The target is a nuclear transport factor 2 family protein from Lactobacillaceae, possibly a single domain of it: MSLEELENKQAISEVISKFSALELDVDKQSELFTPDTHIEIFMDGNKVLEANGRQEMKEKFGTLTAEKSYHMNGQQVITLESAEKAIDLHYCKATLIAKDKEGNTTITTNYIRYTDTLVKQEGKWLISNRHQEFVITDTRPFNA

The starting binder is a nanobody, numbered sequentially rather than by an antibody scheme: EVQLVESGGGLVQAGGSLRLSCVASGISPLDNILAWYRQPPGNERDWVATIYGDVTWYADSVKGRFTVSRDNAKNTLYLQMNSLEPEDTATYYCWDLHNSIWGQGTLVTVSS

The predicted pose of the binder on its target:
């Protein structure tokens, strides 16, 4: 493995980690994507949402809120297709505390699989395509 | 057992409107995701719209023309389709994430 390959994989891993560390700050998260990015979200094998470009990403994902969130990234496999294009497969356990319509507090745990295509633009790795699969979702009453 | 039944399809001229209904038992309006899909003749099923609580999302091809809504008292999901185009011709299906079930579909034909 070359030094250049190691540096690229480290840079990609940092983009992915930064996305999760930003939690629900979709405005800052959008800066990790290409301007013309494409995002699709799947649940139970069915597409439930897509967004084209940063503006749609901010509009559509900005409607999802929580009182608290905690994103924990898991397995990650990075494949460099070239010096400027990569595929990243990673998992995330995303936990959200929110109130339902009746004012009850819930805890939702999402087990998410991401397949991201990244491209290097002006020395920065950016996500150009995202397939986001909610593999398991568990919502329960939360009494702290 | 939860079942979904779509209705309201039919023949309509381009520029016209239709409202589709999807009646279900046991739908939870707060924690459930409900969605509409369509399958044009000879093509794959395409996503149309999603409703999750009070939040709605639309495919770009229908944004501004279609509106998804629901009436919790009637356990009914609606798709209001305005400014219909021949490309909107398809069998429309509703889908319920919580119960993992599909409806049987209702055919919409838009004539030029």
């Amino acid at each position: 493995m070359s030094l250049e390959e190691l540096e690229n994989k480290q840079a990609i891993s940092e983009v992915i980690s930064k996305f999760s560390a930003l939690e629900l700050d979709v405005d800052k998260q959008s800066e990790l994507f290409t301007p013309d990015t494409h995002i699709e979200i799947f649940m139970d094998g069915n597409k439930v949402l897509e967004a084209n470009g940063r503006q749609e990403m901010k509009e559509k994902f900005g409607t999802l809120t929580a009182e608290k969130s905690y994103h924990m990234n898991g397995q990650q496999v990075i494949t460099l297709e070239s010096a400027e294009k990569a595929i990243d497969l990673h998992y995330c356990k995303a936990t959200l505390i929110a109130k339902d319509k009746e004012g009850n507090t819930t805890i939702t745990t999402n087990y998410i699989r991401y397949t991201d295509t990244l491209v290097k633009q002006e020395g920065k790795w950016l996500i150009s395509n995202r397939h986001q699969e909610f593999v398991i979702t568990d919502t329960r009453p939360f009494n702290a | 057992e939860v079942q979904l039944v779509e209705s309201g399809g039919g023949l309509v001229q381009a520029g016209g409107s239709l409202r589709l209904s999807c009646v279900a038992s046991g739908i939870s309006p707060l924690d459930n995701i409900l969605a509409w899909y369509r399958q044009p003749p000879g093509n794959e099923r395409d996503w149309v719209a999603t409703i999750y609580g009070d939040v709605t999302w639309y495919a770009d091809s229908v944004k501004g023309r279609f509106t998804v809504s629901r009436d919790n008292a009637k356990n009914t999901l609606y798709l209001q389709m305005n400014s219909l185009e021949p490309e909107d011709t398809a069998t429309y299906y509703c889908w319920d994430l919580h119960n993992s079930i599909w409806g049987q579909g209702t055919l919409v034909t838009v004539s030029s």

The site spans target strands (Ile41, Met43, Asn46 to Glu50, Phe134), a helix (Glu56, Lys60, Thr63) and loops (Asp44, Leu64, Lys101, Glu102). The binder meets it with CDR1 (around positions 29 to 33), CDR2 (50 to 58), CDR3 (95 to 100) and several framework residues. Every structure and binding effect here is computed, not measured. Mutations are always in the binder, and the residues they touch are the target's.

## Round 1

What happens with Val55 to Met, Leu97 to Ile and Ser100 to Asn? Val55 grazes target Thr63, Leu97 rests on Met43, and Ser100 hydrogen-bonds to Asp44.

The set is predicted to be very harmful. No reliable binding position emerges, so contacts cannot explain why these modest changes cost so much.

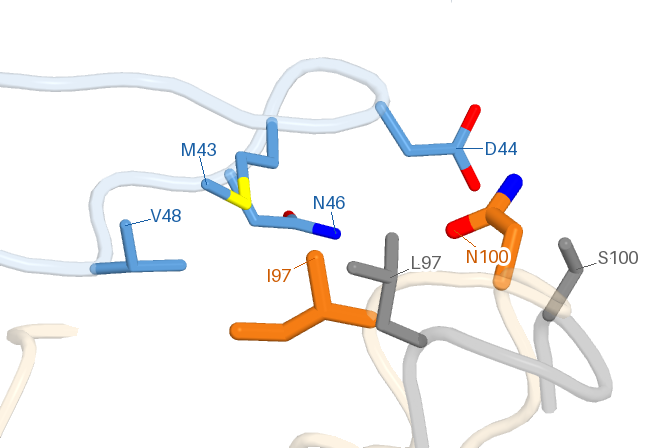
Leu97 to Ile and Ser100 to Asn, overlaid on the earlier pose near target Met43 and Asp44, with old side chains gray, new ones orange and target residues blue. These views use one predicted model apiece and draw its polar contacts as dashes; the discussion ignores those that don't recur across predictions.

## Round 2

How do Val55 to Pro and Ser100 to Lys fare, replacing that light touch on target Thr63 and the hydrogen bond to Asp44?

The pair outperforms the start in silico and becomes the current lead. Pro55 packs against Thr63, and Lys100 forms a salt bridge with Asp44. Binder Tyr52 also reaches Met43, and binder Trp57 hydrogen-bonds to Thr63. Charge pairing and a stiffer CDR2 may both contribute.

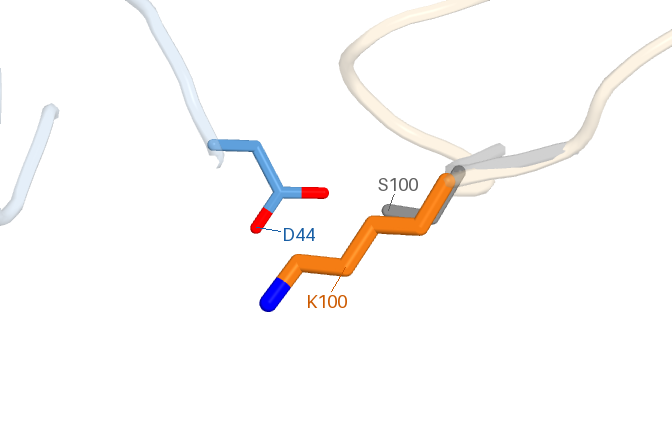
Ser100 to Lys beside target Asp44.

## Round 3

What follows from Asp54 to Thr, Tyr58 to Trp and Leu97 to Phe? Asp54 forms a salt bridge with target Lys101, the Tyr58 backbone hydrogen-bonds to Lys60, and Leu97 touches Met43.

The combination is predicted to be harmless but no help, so the current lead stays. The salt bridge goes, the backbone bond survives, and Phe97 spreads over Met43, Asp44 and Thr137. Either the bridge matters little or the added packing offsets its loss.

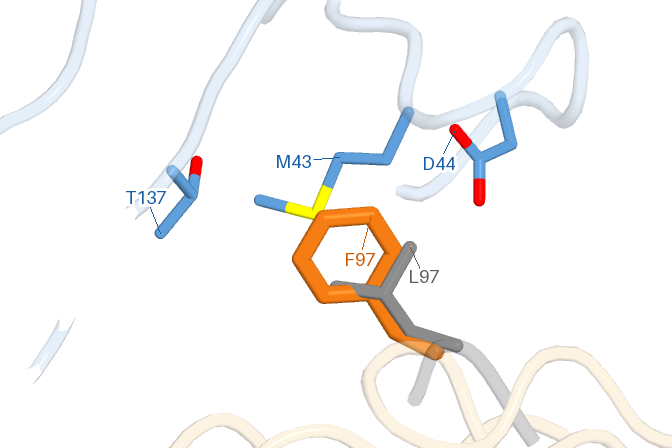
Leu97 to Phe with target Met43, Asp44 and Thr137.

## Round 4

Where do Tyr58 to Asp and Lys100 to Ala take the design? Tyr58 bonds to target Lys60 through its backbone, while Lys100 pairs with Asp44.

This variant is a poorer predicted binder and is dropped. Asp58 keeps the backbone bond, but Ala100 hardly reaches Asp44, and binder Tyr52 leaves Met43. The missing salt bridge is a plausible cause, though the new acid at 58 could share the blame.

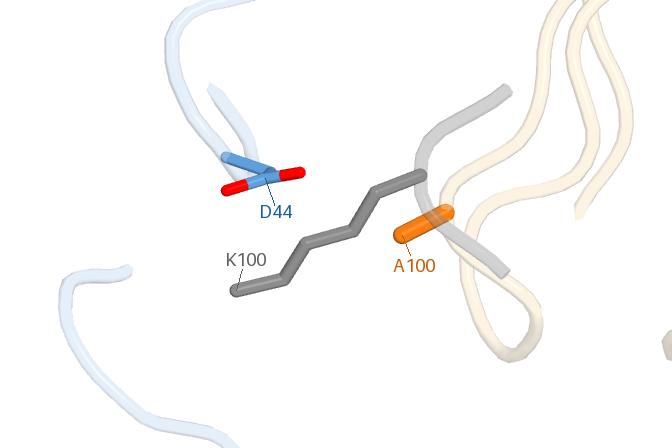
Lys100 to Ala beside target Asp44.

## Round 5

What about Tyr58 to Thr and Leu97 to Val, at the backbone bond to target Lys60 and the contact with Met43?

In silico the variant performs about as well as the current lead, which is retained. Thr58 only brushes Lys60, and Val97 still meets Met43. Neither position seems to need a large side chain.

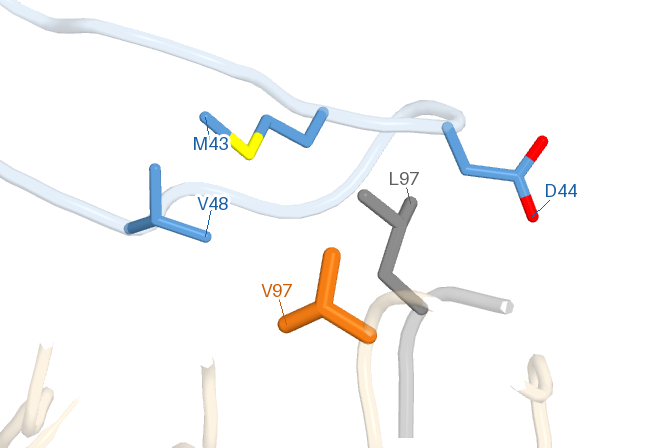
Leu97 to Val with target Met43, Asp44 and Val48.

## Round 6

How does CDR2 respond to Thr50 to Phe, Tyr52 to Phe and Trp57 to Phe? Thr50 packs against target Val48 and hydrogen-bonds to its backbone. Tyr52 touches Met43 and Leu64. Trp57 covers Leu49, Lys60 and Leu64, hydrogen-bonding to the Lys60 backbone and Thr63.

The trio underperforms severely in silico, with no dependable placement on the target. Phenylalanine cannot supply threonine's hydrogen bond and may crowd the strand, but no mutation is tested alone.

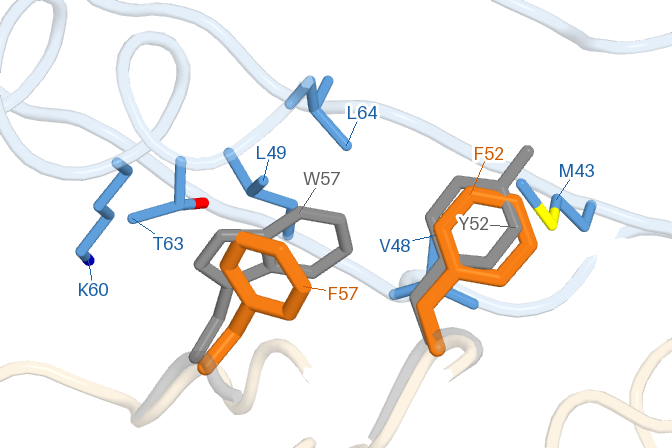
Trp57 to Phe and Tyr52 to Phe, overlaid on the earlier pose near target Met43, Leu49, Lys60 and Leu64.

## Round 7

What comes of Leu30 to Lys, Trp57 to Phe and Leu97 to Ser? Leu30 has no lasting partner, Trp57 lies across target Leu49, Lys60 and Leu64, and Leu97 sits on Met43.

Predicted binding is essentially unchanged, and so is the current lead. Lys30 reaches Glu102, while Ser97 skims Met43 and Asp44. Phe57 keeps the packing without tryptophan's hydrogen bonds, suggesting that they are dispensable and that round 6 owes more to its other mutations.

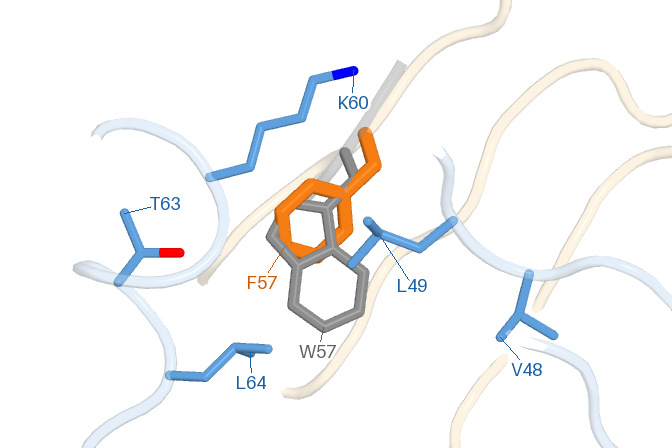
Trp57 to Phe with target Leu49, Lys60, Thr63 and Leu64.

## Round 8

What is the effect of Pro55 to His, Trp57 to Asn and Lys100 to His? The old residues supply packing on target Thr63, cover for Leu49, Lys60 and Leu64, and the salt bridge to Asp44.

The result is a much poorer predicted binder. His55 hydrogen-bonds to Thr63 and His100 to Asp44, but Asn57 loses Leu64. New polar contacts apparently cannot make up for the lost ring and salt bridge.

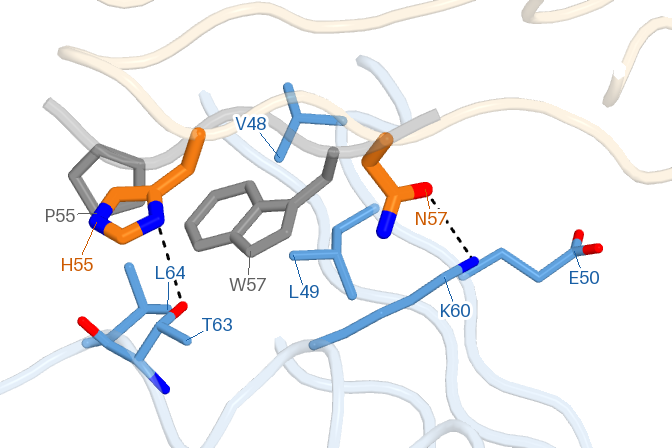
Trp57 to Asn and Pro55 to His with target Leu49, Lys60, Thr63 and Leu64.

## Round 9

How do Tyr52 to Trp, Asp54 to Glu and Trp57 to Phe work together? Tyr52 touches target Met43 and Leu64, Asp54 pairs with Lys101, and Trp57 spans Leu49, Lys60 and Leu64.

They are predicted to be helpful, and all three enter the current lead. Trp52 contacts Ile41, Met43, Leu49, Leu64 and Phe134. Phe57 preserves the packing, while Glu54 has no steady partner here. Fuller coverage of the hydrophobic patch by Trp52 is the likeliest explanation.

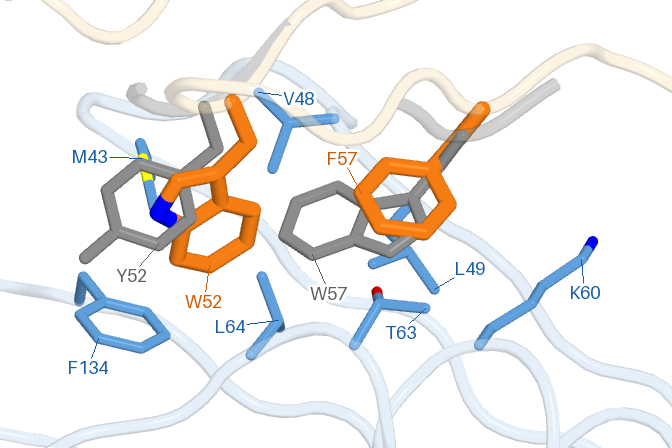
Trp57 to Phe and Tyr52 to Trp with target Met43, Leu49, Leu64 and Phe134.

## Round 10

What do Ile33 to Phe, Phe57 to Ile and Leu97 to Asp bring? Ile33 and Leu97 both lean on target Met43, and Phe57 on Leu49, Lys60 and Leu64.

Together they are predicted to be highly harmful, leaving no trustworthy model of the complex. Crowding at 33, loss of the flat ring at 57, or an acid near target Asp44 could each be responsible.

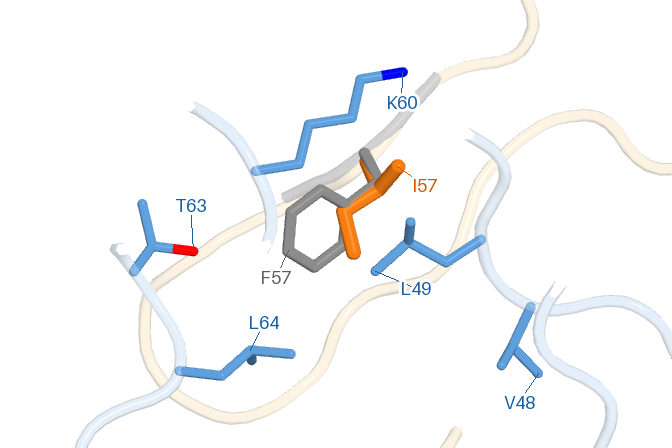
Phe57 to Ile, overlaid on the earlier pose near target Leu49, Lys60 and Leu64.

## Round 11

How does the design take Pro29 to Ile, Trp52 to Ile and Leu97 to Ser? Pro29 has no regular contact, Trp52 covers the target's hydrophobic patch, and Leu97 meets Met43.

The variant is a comparable predicted binder and is not adopted. Ile29 remains unengaged, Ser97 touches Met43, and Ile52 keeps only Leu64. Binder Asp31 gains a hydrogen bond to the target Lys101 backbone but approaches the like-charged target Asp100. The contacts do not explain why shedding so much packing costs so little, and Trp52 appears not to be essential.

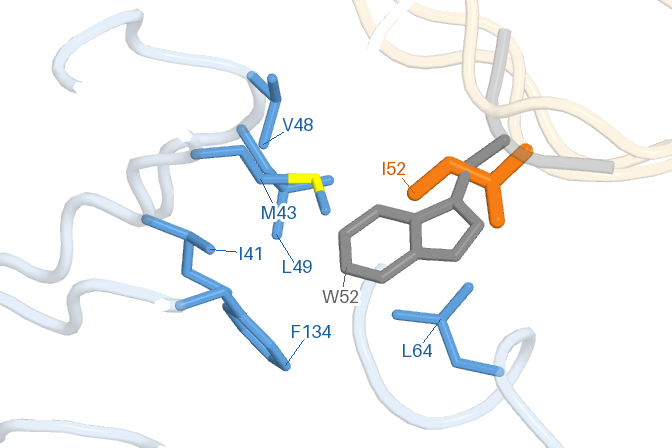
Trp52 to Ile with target Ile41, Met43, Leu49, Leu64 and Phe134.

## Round 12

What results from Leu30 to Lys, Ile33 to Val and Leu97 to Ala? Leu30 lacks a stable partner, and the other two pack against target Met43.

This design outperforms the current lead in silico and replaces it. Lys30 forms a salt bridge with Glu102, Val33 touches both Met43 and Val48, and Ala97 hardly meets Met43. Smaller side chains may let the binder settle more comfortably. The bridge may help too, although Lys30 brought no net gain in round 7.

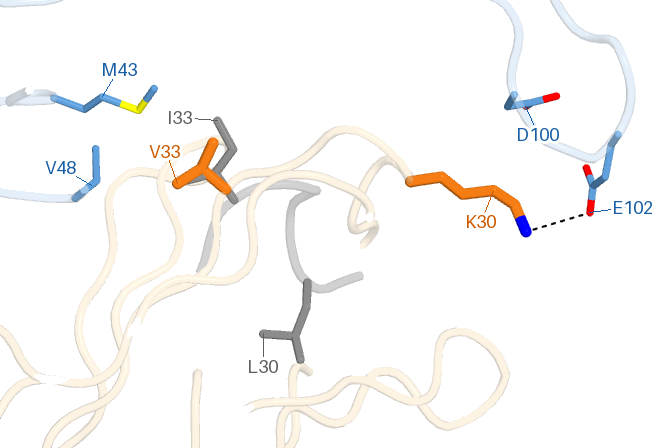
Ile33 to Val and Leu30 to Lys with target Met43, Val48 and Glu102.

## Round 13

What changes with Trp52 to Phe, Phe57 to Glu and Tyr58 to Trp? Trp52 covers the target patch, now including Val48. Phe57 lies on Leu49, Lys60 and Leu64, and Tyr58 now just grazes Lys60.

The variant underperforms by a wide margin in silico. Trp58 makes a backbone bond to Lys60, but Phe52 keeps only Val48 and Leu49, and Glu57 loses Leu64. Since a smaller residue at 52 was tolerated in round 11, a charge against hydrophobic surface at 57 is the stronger suspect.

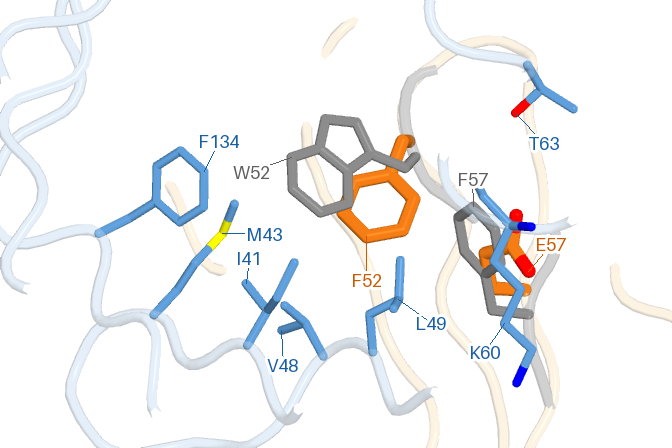
Trp52 to Phe and Phe57 to Glu with target Met43, Val48, Leu49 and Lys60.

## Round 14

How do Val33 to Tyr, Pro55 to Asn and Phe57 to Trp play out? Val33 touches target Met43 and Val48, Pro55 rests on Thr63, and Phe57 covers Leu49, Lys60 and Leu64.

They yield a far poorer predicted binder. Tyr33 keeps only Met43, Asn55 skims Thr63 and Leu64, and Trp57 bonds to the Lys60 backbone but misses Leu64. Binder Trp52 loses Ile41, Met43 and Leu49. Trp57 served in earlier leads, so the added bulk may be displacing Trp52.

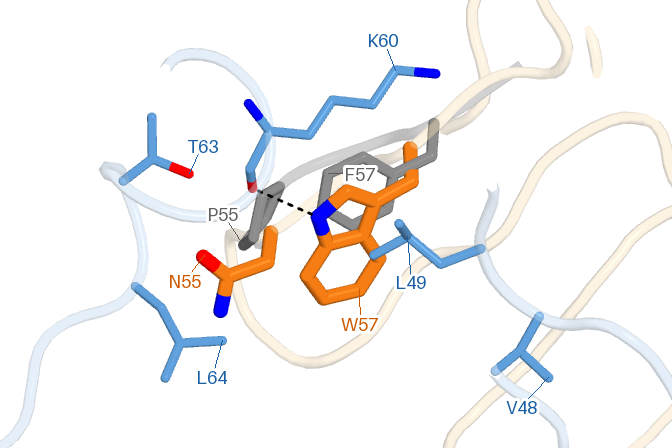
Phe57 to Trp and Pro55 to Asn with target Leu49, Lys60, Thr63 and Leu64.

## Round 15

What should we expect from Asp31 to Thr, Pro55 to Ile and Phe57 to Met? Asp31 brushes target Thr139, Pro55 meets Thr63, and Phe57 spans Leu49, Lys60 and Leu64.

The mutations are predicted to be strongly harmful. Thr31 has no steady contact, Ile55 reaches Thr63 and Leu64, and Met57 holds only Leu49. Binder Lys30 also loses its salt bridge. Hydrophobicity alone may not replace the rigid shapes of proline and phenylalanine.

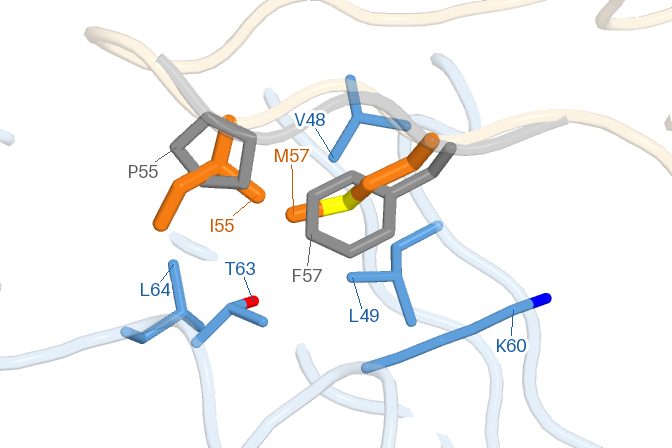
Phe57 to Met and Pro55 to Ile with target Leu49, Lys60, Thr63 and Leu64.

## Round 16

What happens after Thr50 to Asp, Phe57 to Asp and Lys100 to Arg? Thr50 grips target Val48, Phe57 covers Leu49, Lys60 and Leu64, and Lys100 by now only grazes Asp44.

In silico the variant underperforms badly and finds no convincing position. Burying two carboxylates against largely hydrophobic surface probably matters more than exchanging one positive residue for another.

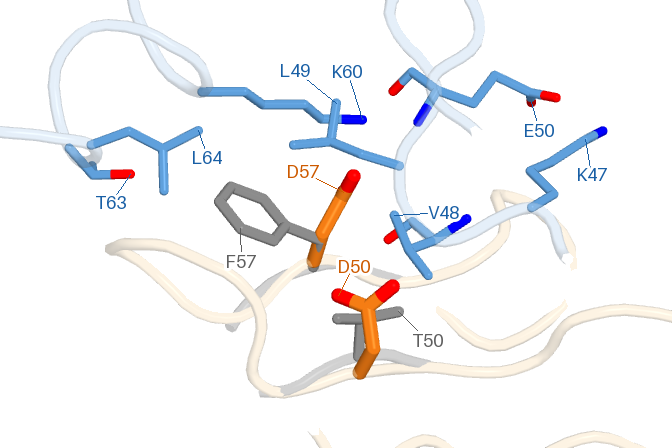
Phe57 to Asp and Thr50 to Asp, overlaid on the earlier pose near target Val48, Leu49, Lys60 and Leu64.

## Round 17

How do Trp52 to His and Trp95 to Glu turn out? Trp52 covers the target's hydrophobic patch, and Trp95 lies against Met43, Asp44 and Asn46.

This is a much poorer predicted binder, without a credible bound arrangement. Both mutations remove hydrophobic surface near Met43, and Glu95 may also repel Asp44.

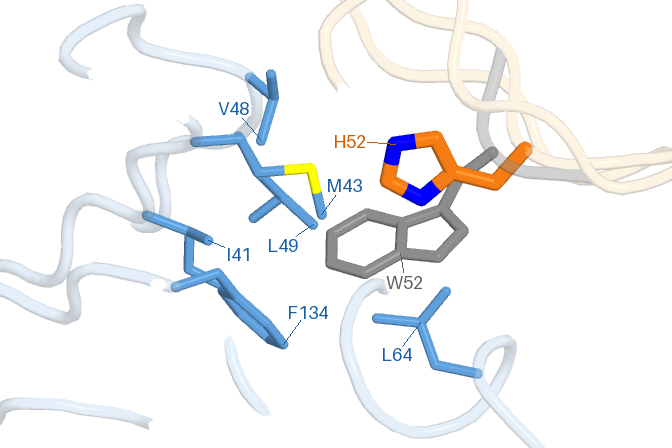
Trp52 to His, overlaid on the earlier pose near target Ile41, Met43, Leu64 and Phe134.

## The design and its target

The best design is the lead from round 12, a far better predicted binder than the start, with a confidently modelled interface: EVQLVESGGGLVQAGGSLRLSCVASGISPKDNVLAWYRQPPGNERDWVATIWGEPTFYADSVKGRFTVSRDNAKNTLYLQMNSLEPEDTATYYCWDAHNKIWGQGTLVTVSS

It carries Leu30 to Lys, Ile33 to Val, Tyr52 to Trp, Asp54 to Glu, Val55 to Pro, Trp57 to Phe, Leu97 to Ala and Ser100 to Lys.

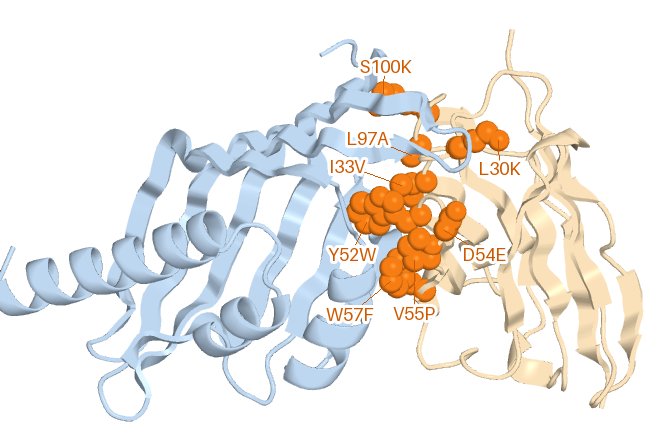
The final complex, with the target pale blue, the binder pale orange and side chains that differ from the start as orange spheres.

The predictions favor a hydrophobic center. Binder position 57 wants an aromatic ring over target Leu49, Lys60 and Leu64. Tryptophan at 52 covers the patch around Met43 and Phe134 most fully, though isoleucine is tolerated. Around these, the favored binder residues are a compact aliphatic at 33, threonine at 50 against target Val48, proline at 55 against Thr63, and tryptophan at 95 over Met43. Binder framework residues Tyr37, Trp47 and Trp102, never varied, line the target strand from Asn46 to Glu50.

At the rim, the predictions lean toward complementary charges. In the final model, binder Lys30 pairs with target Glu102 and binder Glu54 with target Lys101. Binder Lys100 is favored near target Asp44, although that contact fades. Positions 58 and 97 accept varied uncharged side chains.

The predictions argue against aromatic bulk at 33 or 50, a non-aromatic residue at 57, replacing Pro55, and acids at 50, 95 or 97. Each warning rests on mutations made in combination, so it marks a likely risk rather than an isolated cause.